Designing a helical minibinder against a Eubacteriales metal-binding protein

The starting design was an 82-residue, four-helix minibinder lying against a metal-binding protein from Eubacteriales.

Target: MKINIHELNKKSEVTFKGEQRVSLKGINPVHDVLDCMAFVEGVATKSGNRYLVKGHVITTVLLLCDRCLEEYKHALQADLYKEYSSEEFLDDEDEDIVQVTGSEIDLEDAITEAIYLNVPMKGLHDDNCKGICKTCGQNLNKQSCNCEKNDIDPRLESLKNIFHPQSEE

Starting binder: QDEDLLFFIEFKEKFHEMEERLENGETSAEEVLKQLKKMKKFFENDEEGREFFNSLSDKYRERFELLLRIFFKRVKQFARRQ

The predicted pose of the binder on its target:
């Protein structure tokens, strides 16, 4: 999805609405890359050498349940907010400002980031999901097992000083 | 199979717990950012941390890097709104 800079410079405000195909890496372990279709709408505004894009993204992503590892569709809404600059020098506040190179602003990366920032840290297909047994891998929604619970992954033991324990006596 | 997958899920659970505490006012964005910085330094500068990070398959190493970057941004956004 692209915004014409000439039109934006002329009108100071350009609305946009449409579909954007987005390729997502790393959000679903079963698929290296997932494509989804995002519905995107919003407004780009000009102020000096800066362009501000505000909008909304609506999509459905295929996620893996964090408890039982079953795939499920997750409806997702995200706020789109990105600042662009025609200036080459971005010295002191350029952390999230994108330099414009050419005659168009391409929103694909901004849309992709908005989706990433709204994927849940704990994705569940069902709030009552029982998960899998960490010892034998049994899906506990389908069948129970007699395995004892495992403690924390040994590779995380050196990190436990970083995480605050919930139960402080 | 999937020691790396189970570890990744467990790690996401820790980030979810931090995020819940942040939303409930039980911790601050500053404190969460300090914890994330300690974890990042552990993986980058500590010999044990580097060995752990390098023991992951390339697939899960990329996923861990992405997860950390996303969570940093989410916490910073929370701080700006507060």
């Amino acid at each position: 999805m692209k915004i014409n800079i000439h039109e934006l410079n002329k009108k100071s405000e350009v609305t946009f609405k449409g579909e954007q195909r987005v390729s997502l890496k790393g959000i679903n372990p079963v698929h290296d890359v997932l494509d989804c279709m995002a519905f995107v709408e919003g407004v780009a505004t000009k102020s000096g050498n800066r362009y501000l894009v505000k909008g909304h993204v609506i999509t459905t992503v295929l996620l893996l349940c964090d408890r039982c590892l079953e795939e499920y569709k997750h409806a997702l809404q995200a706020d789109l907010y990105k600042e662009y600059s025609s200036e080459e020098f971005l010295d002191d506040e350029d952390e999230d400002i994108v330099q414009v190179t050419g005659s168009e602003i391409d929103l694909e990366d901004a849309i992709t980031e908005a989706i990433y920032l709204n994927v849940p840290m704990k994705g569940l297909h069902d709030d009552n999901c029982k998960g899998i047994c960490k010892t034998c891998g049994q899906n506990l929604n389908k069948q129970s097992c007699n395995c004892e619970k495992n403690d924390i992954d040994p590779r995380l033991e050196s990190l436990k000083n970083i995480f605050h324990p919930q139960s402080e006596e | 199979q999937d020691e790396d997958l189970l570890f990744f899920i467990e790690f996401k659970e820790k980030f979810h717990e931090m995020e819940e505490r942040l939303e409930n006012g039980e911790t601050s964005a500053e404190e969460v950012l300090k914890q994330l910085k300690k974890m990042k330094k552990f993986f980058e500068n500590d010999e044990e941390g580097r060995e752990f990070f390098n023991s992951l398959s390339d697939k899960y190493r990329e996923r861990f890097e992405l997860l950390l970057r996303i969570f940093f941004k989410r916490v910073k956004q929370f701080a700006r709104r507060q």

Binder helix 1 ran from the target's P29 and D66 past M121 and K122 to a helix bearing R155, L156, L159 and F163. Binder helices 2 and 3 also leaned on that helix, while helix 4 reached from P29 to Y116 and L117. All structures and binding changes here were computed by a model, not observed in experiments. Each candidate carried replacements in the binder and was compared with the incumbent, the best design up to that point.

The first candidate combined F52G, L67S and I70V, and its predicted affinity fell sharply. In helices 3 and 4, F52 had rested on target R155, L67 on M121, and I70 on Y116 and L117. No reliable bound arrangement emerged for the candidate. Shrinking all three side chains probably removed too much nonpolar surface, though none could be blamed individually.

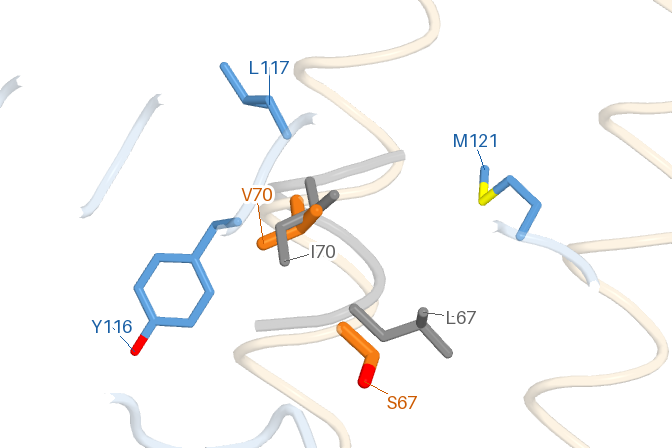
I70V and L67S near target Y116, L117 and M121, with old side chains in gray, new ones in orange and target residues in blue. The close-ups each come from a single predicted structure, whose polar contacts are dashed; the text goes by what most predictions agree on, which may be fewer bonds.

The effect of K12W on predicted binding was strongly negative. Binder K12, in helix 1, had formed a salt bridge with target D66 and lain against M121. With tryptophan, the model could not place the binder with confidence. Losing the positive charge, adding a bulky ring, or both could have been responsible.

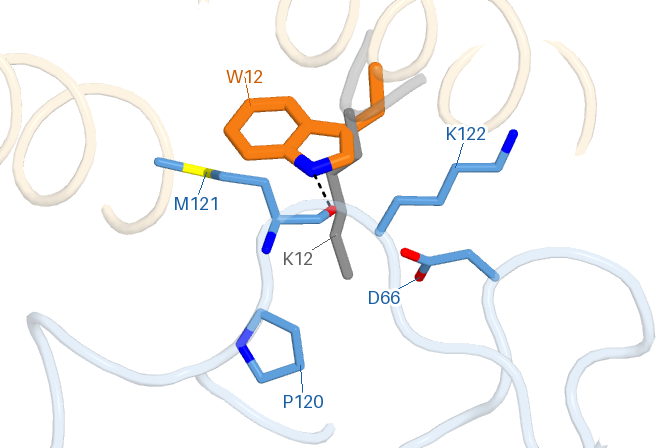
K12W beside target D66, P120, M121 and K122.

Once E31K and R74K were introduced, the modelled interaction stayed about the same, and the incumbent was retained. Binder position 31, in helix 2, had no consistent target contact either way. R74, in helix 4, had hydrogen-bonded to the backbone of target L117 and V119. Lysine kept only the packing against L117 and M121, suggesting that those bonds were dispensable.

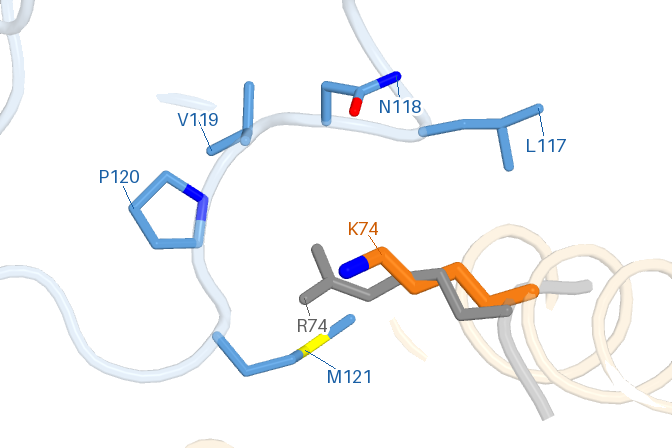
R74K along the target stretch from L117 to M121.

Next came F52I, and predicted affinity improved. Both phenylalanine and isoleucine at this helix 3 position lay against target R155, so the contacts did not explain the gain. A compact, branched side chain may simply have fitted better beside the arginine. This candidate became the incumbent.

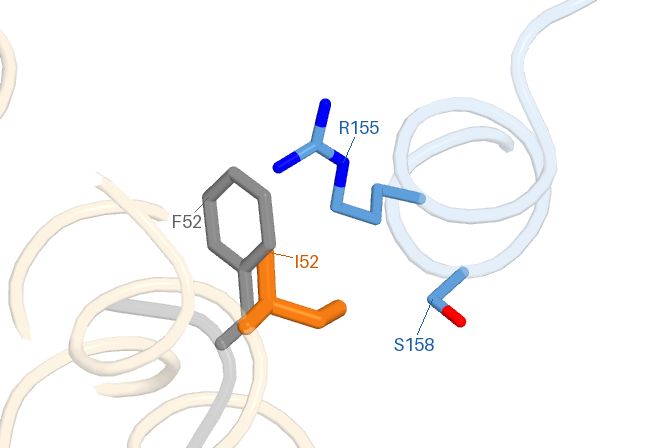
F52I near target R155 and S158.

The joint effect of I9L, Q35R and R63F on computed binding was positive. Binder position 9 stayed against target D66. In helix 2, Q35 had touched P165, and arginine added I162 and a hydrogen bond to the F163 backbone. In helix 4, phenylalanine gave up R63's backbone hydrogen bonds to target N28 and H31 but extended its packing from G26 and P29 to K25 and D32. Broader coverage at either site could have helped, but the contributions were not separable. All three replacements were carried forward.

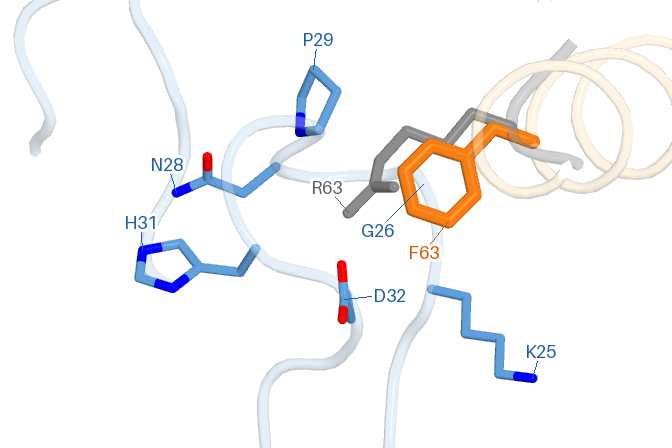
R63F against target K25, G26, N28, P29, H31 and D32.

With K14I in place, the predicted interaction was essentially unchanged. This helix 1 position touched target F163 as either lysine or isoleucine, while nearby contacts were merely reshuffled. The lysine's hydrocarbon stem apparently served as well as a fully nonpolar side chain, and K14 stayed.

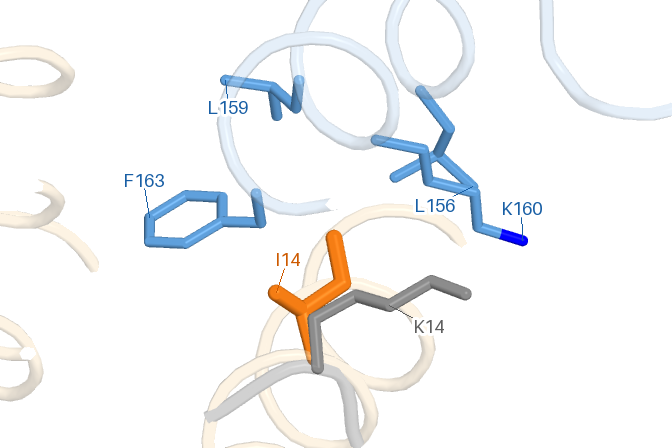
K14I near target L156, L159, K160 and F163.

Another candidate paired L9E with F63L, and expected affinity dropped steeply. Binder L9 had rested against target D66; glutamate reached L69 but put a negative charge close to that aspartate. Leucine at 63 kept G26 and P29 while losing K25 and D32, and binder Y60 lost its hydrogen bond to the P29 backbone. Charge repulsion and reduced loop coverage were both plausible causes.

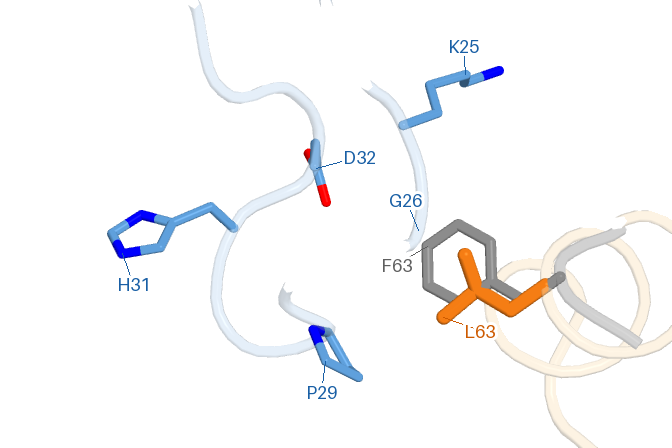
F63L beside target K25, G26, P29, H31 and D32.

Together, L5M and K12L had a strongly negative effect on modelled binding. Binder L5 had lain on target P29 and K12 had paired with D66, but the candidate yielded no trustworthy complex. Like tryptophan earlier, leucine could not supply that salt bridge. This cast suspicion on position 12, although this candidate alone could not clear L5M.

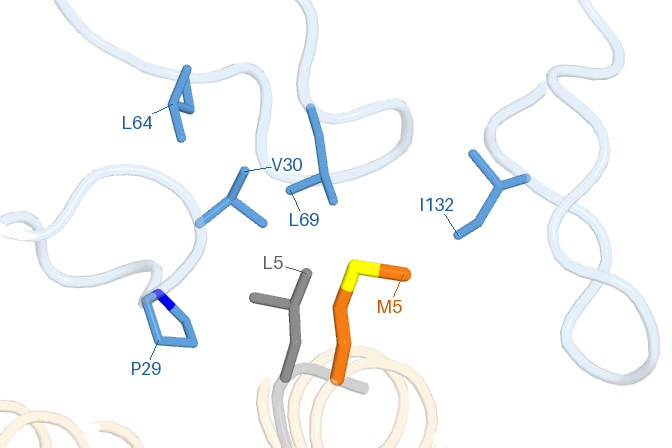
L5M near target P29, V30, L64, L69 and I132.

When L5V, R21K and K59R were introduced, the predicted interaction weakened. Binder position 5 shifted from target P29 to L69, and position 21, in helix 1, lost a marginal touch on F163. In helix 4, arginine at 59 hydrogen-bonded to the backbone of P29 and V30 but lacked the lysine's salt bridge to D32. Binder F8 and Y60 also lost their P29 contacts, so a looser hold on this loop was a reasonable explanation.

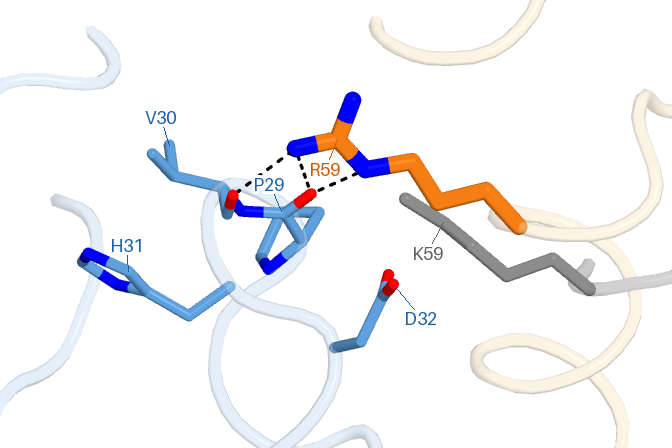
K59R beside target P29, V30, H31 and D32.

The candidate with L9V, F11W and E62M had much lower predicted affinity. Valine at 9 kept target D66 and added L69. Binder F11 had touched both L159 and F163, whereas tryptophan met only F163, perhaps because it was too large to settle between them. Methionine at 62, in helix 4, still lay against target K25 but could not keep the glutamate's salt bridge. Binder K59 also lost its pairing with D32, leaving several possible causes.

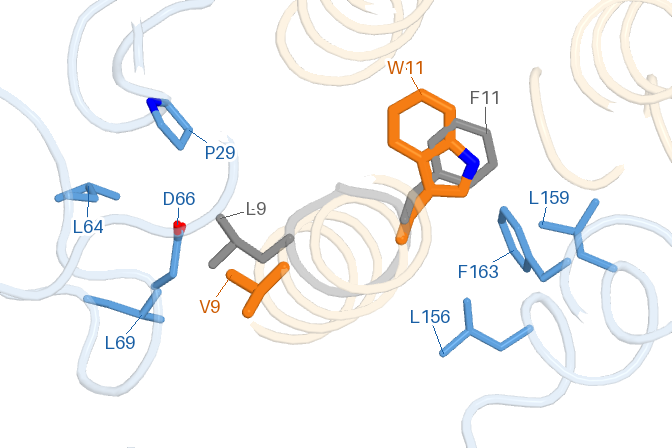
F11W and L9V, with target P29, L64, D66, L69, L156, L159 and F163.

The computed effect of D4W, L5W and S55I on binding was heavily negative. Binder D4, in helix 1, had made a salt bridge to target R155, and S55, in helix 3, had hydrogen-bonded to it. Tryptophan at 4 only leaned on the arginine, and isoleucine at 55 hardly reached it. W5 added L64 and L69 to its P29 contact, but the extra nonpolar contact apparently did not make up for leaving R155 without these polar partners.

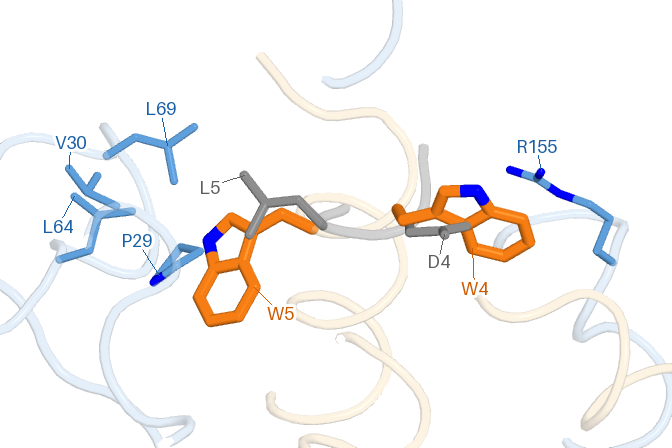
L5W and D4W, with target P29, V30, L64, L69 and R155.

After L5M and R74I were introduced, the modelled interaction held roughly steady, and neither was adopted. Methionine touched target P29 as leucine had. Isoleucine at 74 lost the arginine's backbone hydrogen bonds and only grazed L117 and M121, again suggesting a tolerant position. Since L5M was accommodated here, K12L became the likelier cause of the earlier large loss.

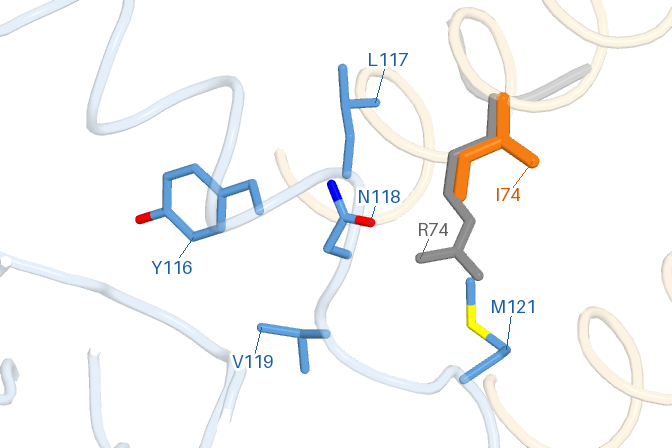
R74I near target Y116, L117, N118, V119 and M121.

Next was L56D, and predicted affinity declined. Binder L56, in the loop between helices 3 and 4, had only brushed target R155, and aspartate made no lasting contact. Yet nearby S55, K59 and Y60 lost contacts with target R155, D32 and P29, respectively. The leucine may have supported the binder's local shape, positioning its neighbours in a way a charged residue could not.

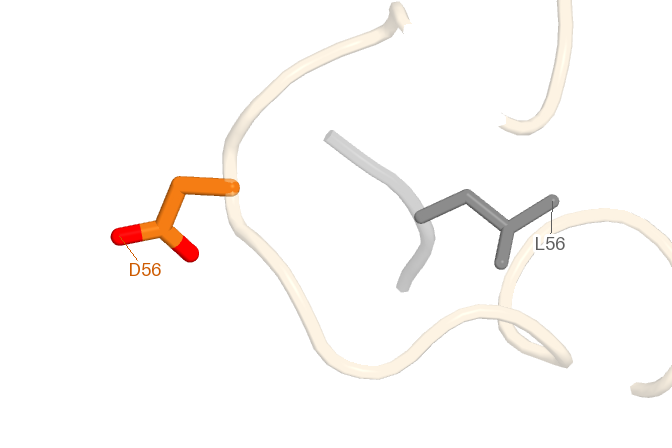
L56D, with the old binder laid onto the new pose and no target residue close enough to be drawn.

The effect of R35L with K59S on expected binding was severely negative. Leucine at 35 kept target P165 but lost I162 and the hydrogen bond to the F163 backbone. Serine at 59 hydrogen-bonded to D32, without the lysine's salt bridge or its bond to the P29 backbone. Both sites may have needed a long, positively charged side chain, though the loss could not be divided between them.

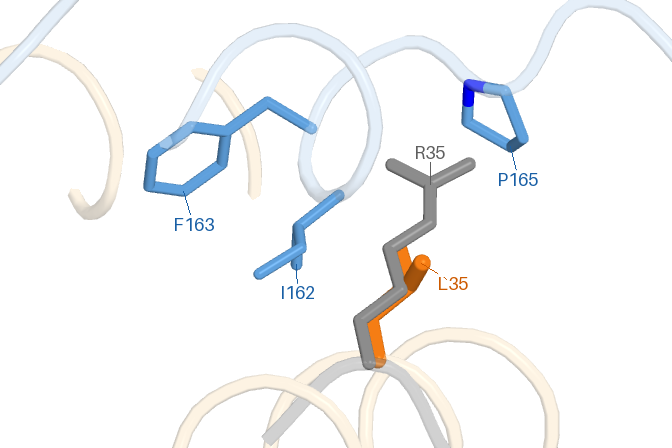
R35L near target I162, F163 and P165.

Once F8Y and F11I were introduced, the predicted interaction strengthened. Tyrosine at binder position 8 kept the ring against target P29 and added a hydrogen bond to the G26 backbone, something phenylalanine's side chain cannot offer. Isoleucine at 11 kept F163 and exchanged L159 for L156, while binder K12 gained contact with M121. The new bond, a better nonpolar fit, or both could have produced the gain, and both replacements were kept.

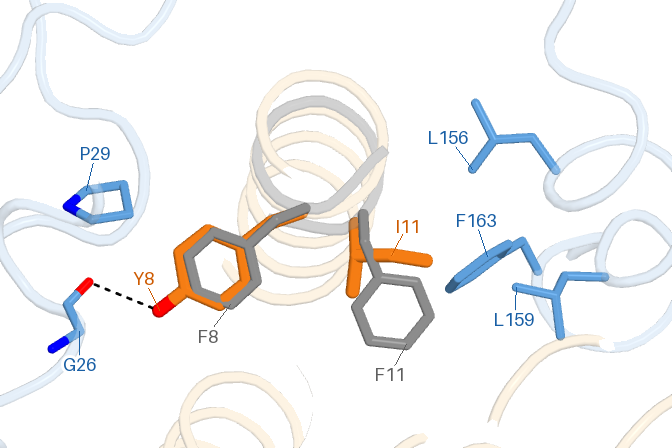
F11I and F8Y, with target G26, P29, L156, L159 and F163.

That candidate was the best overall, carrying F8Y, I9L, F11I, Q35R, F52I and R63F. It was predicted to bind far better than the starting design, with a confidently modelled interface.

Final binder: QDEDLLFYLEIKEKFHEMEERLENGETSAEEVLKRLKKMKKFFENDEEGREIFNSLSDKYREFFELLLRIFFKRVKQFARRQ

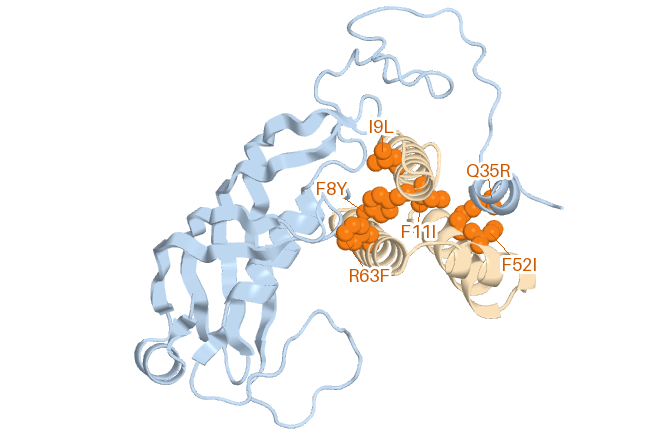
The whole final complex, with the target in pale blue, the binder in pale orange and side chains that differ from the start as orange spheres.

The predictions favored a nonpolar face against target L156, L159, I162 and F163, supplied by binder F7, I11, F15, M18, M39, F42 and F43, with R35 reaching the edge at P165. Binder L67, I70 and F71 covered target Y116, L117 and M121. Many of these positions were never varied, so their roles were inferred from contacts. At the target's K25 to D32 loop, the favored design presented aromatic rings at 8, 60 and 63, with tyrosine hydroxyls available to bond to the backbone.

Around those patches, the predictions favored complementary charge: binder K12 for target D66, K59 for D32, E62 for K25, and D4 with polar S55 for R155. The clearest single-replacement evidence supported lysine at 12, isoleucine at 52 and leucine at 56, while positions 14 and 74 tolerated the alternatives tried. The changes to avoid were tryptophan at 12 and aspartate at 56 and, on the weaker evidence of combined replacements, an acid near target D66, tryptophan at 11, shrinking several nonpolar contacts together, and trading salt bridges for hydrophobic side chains.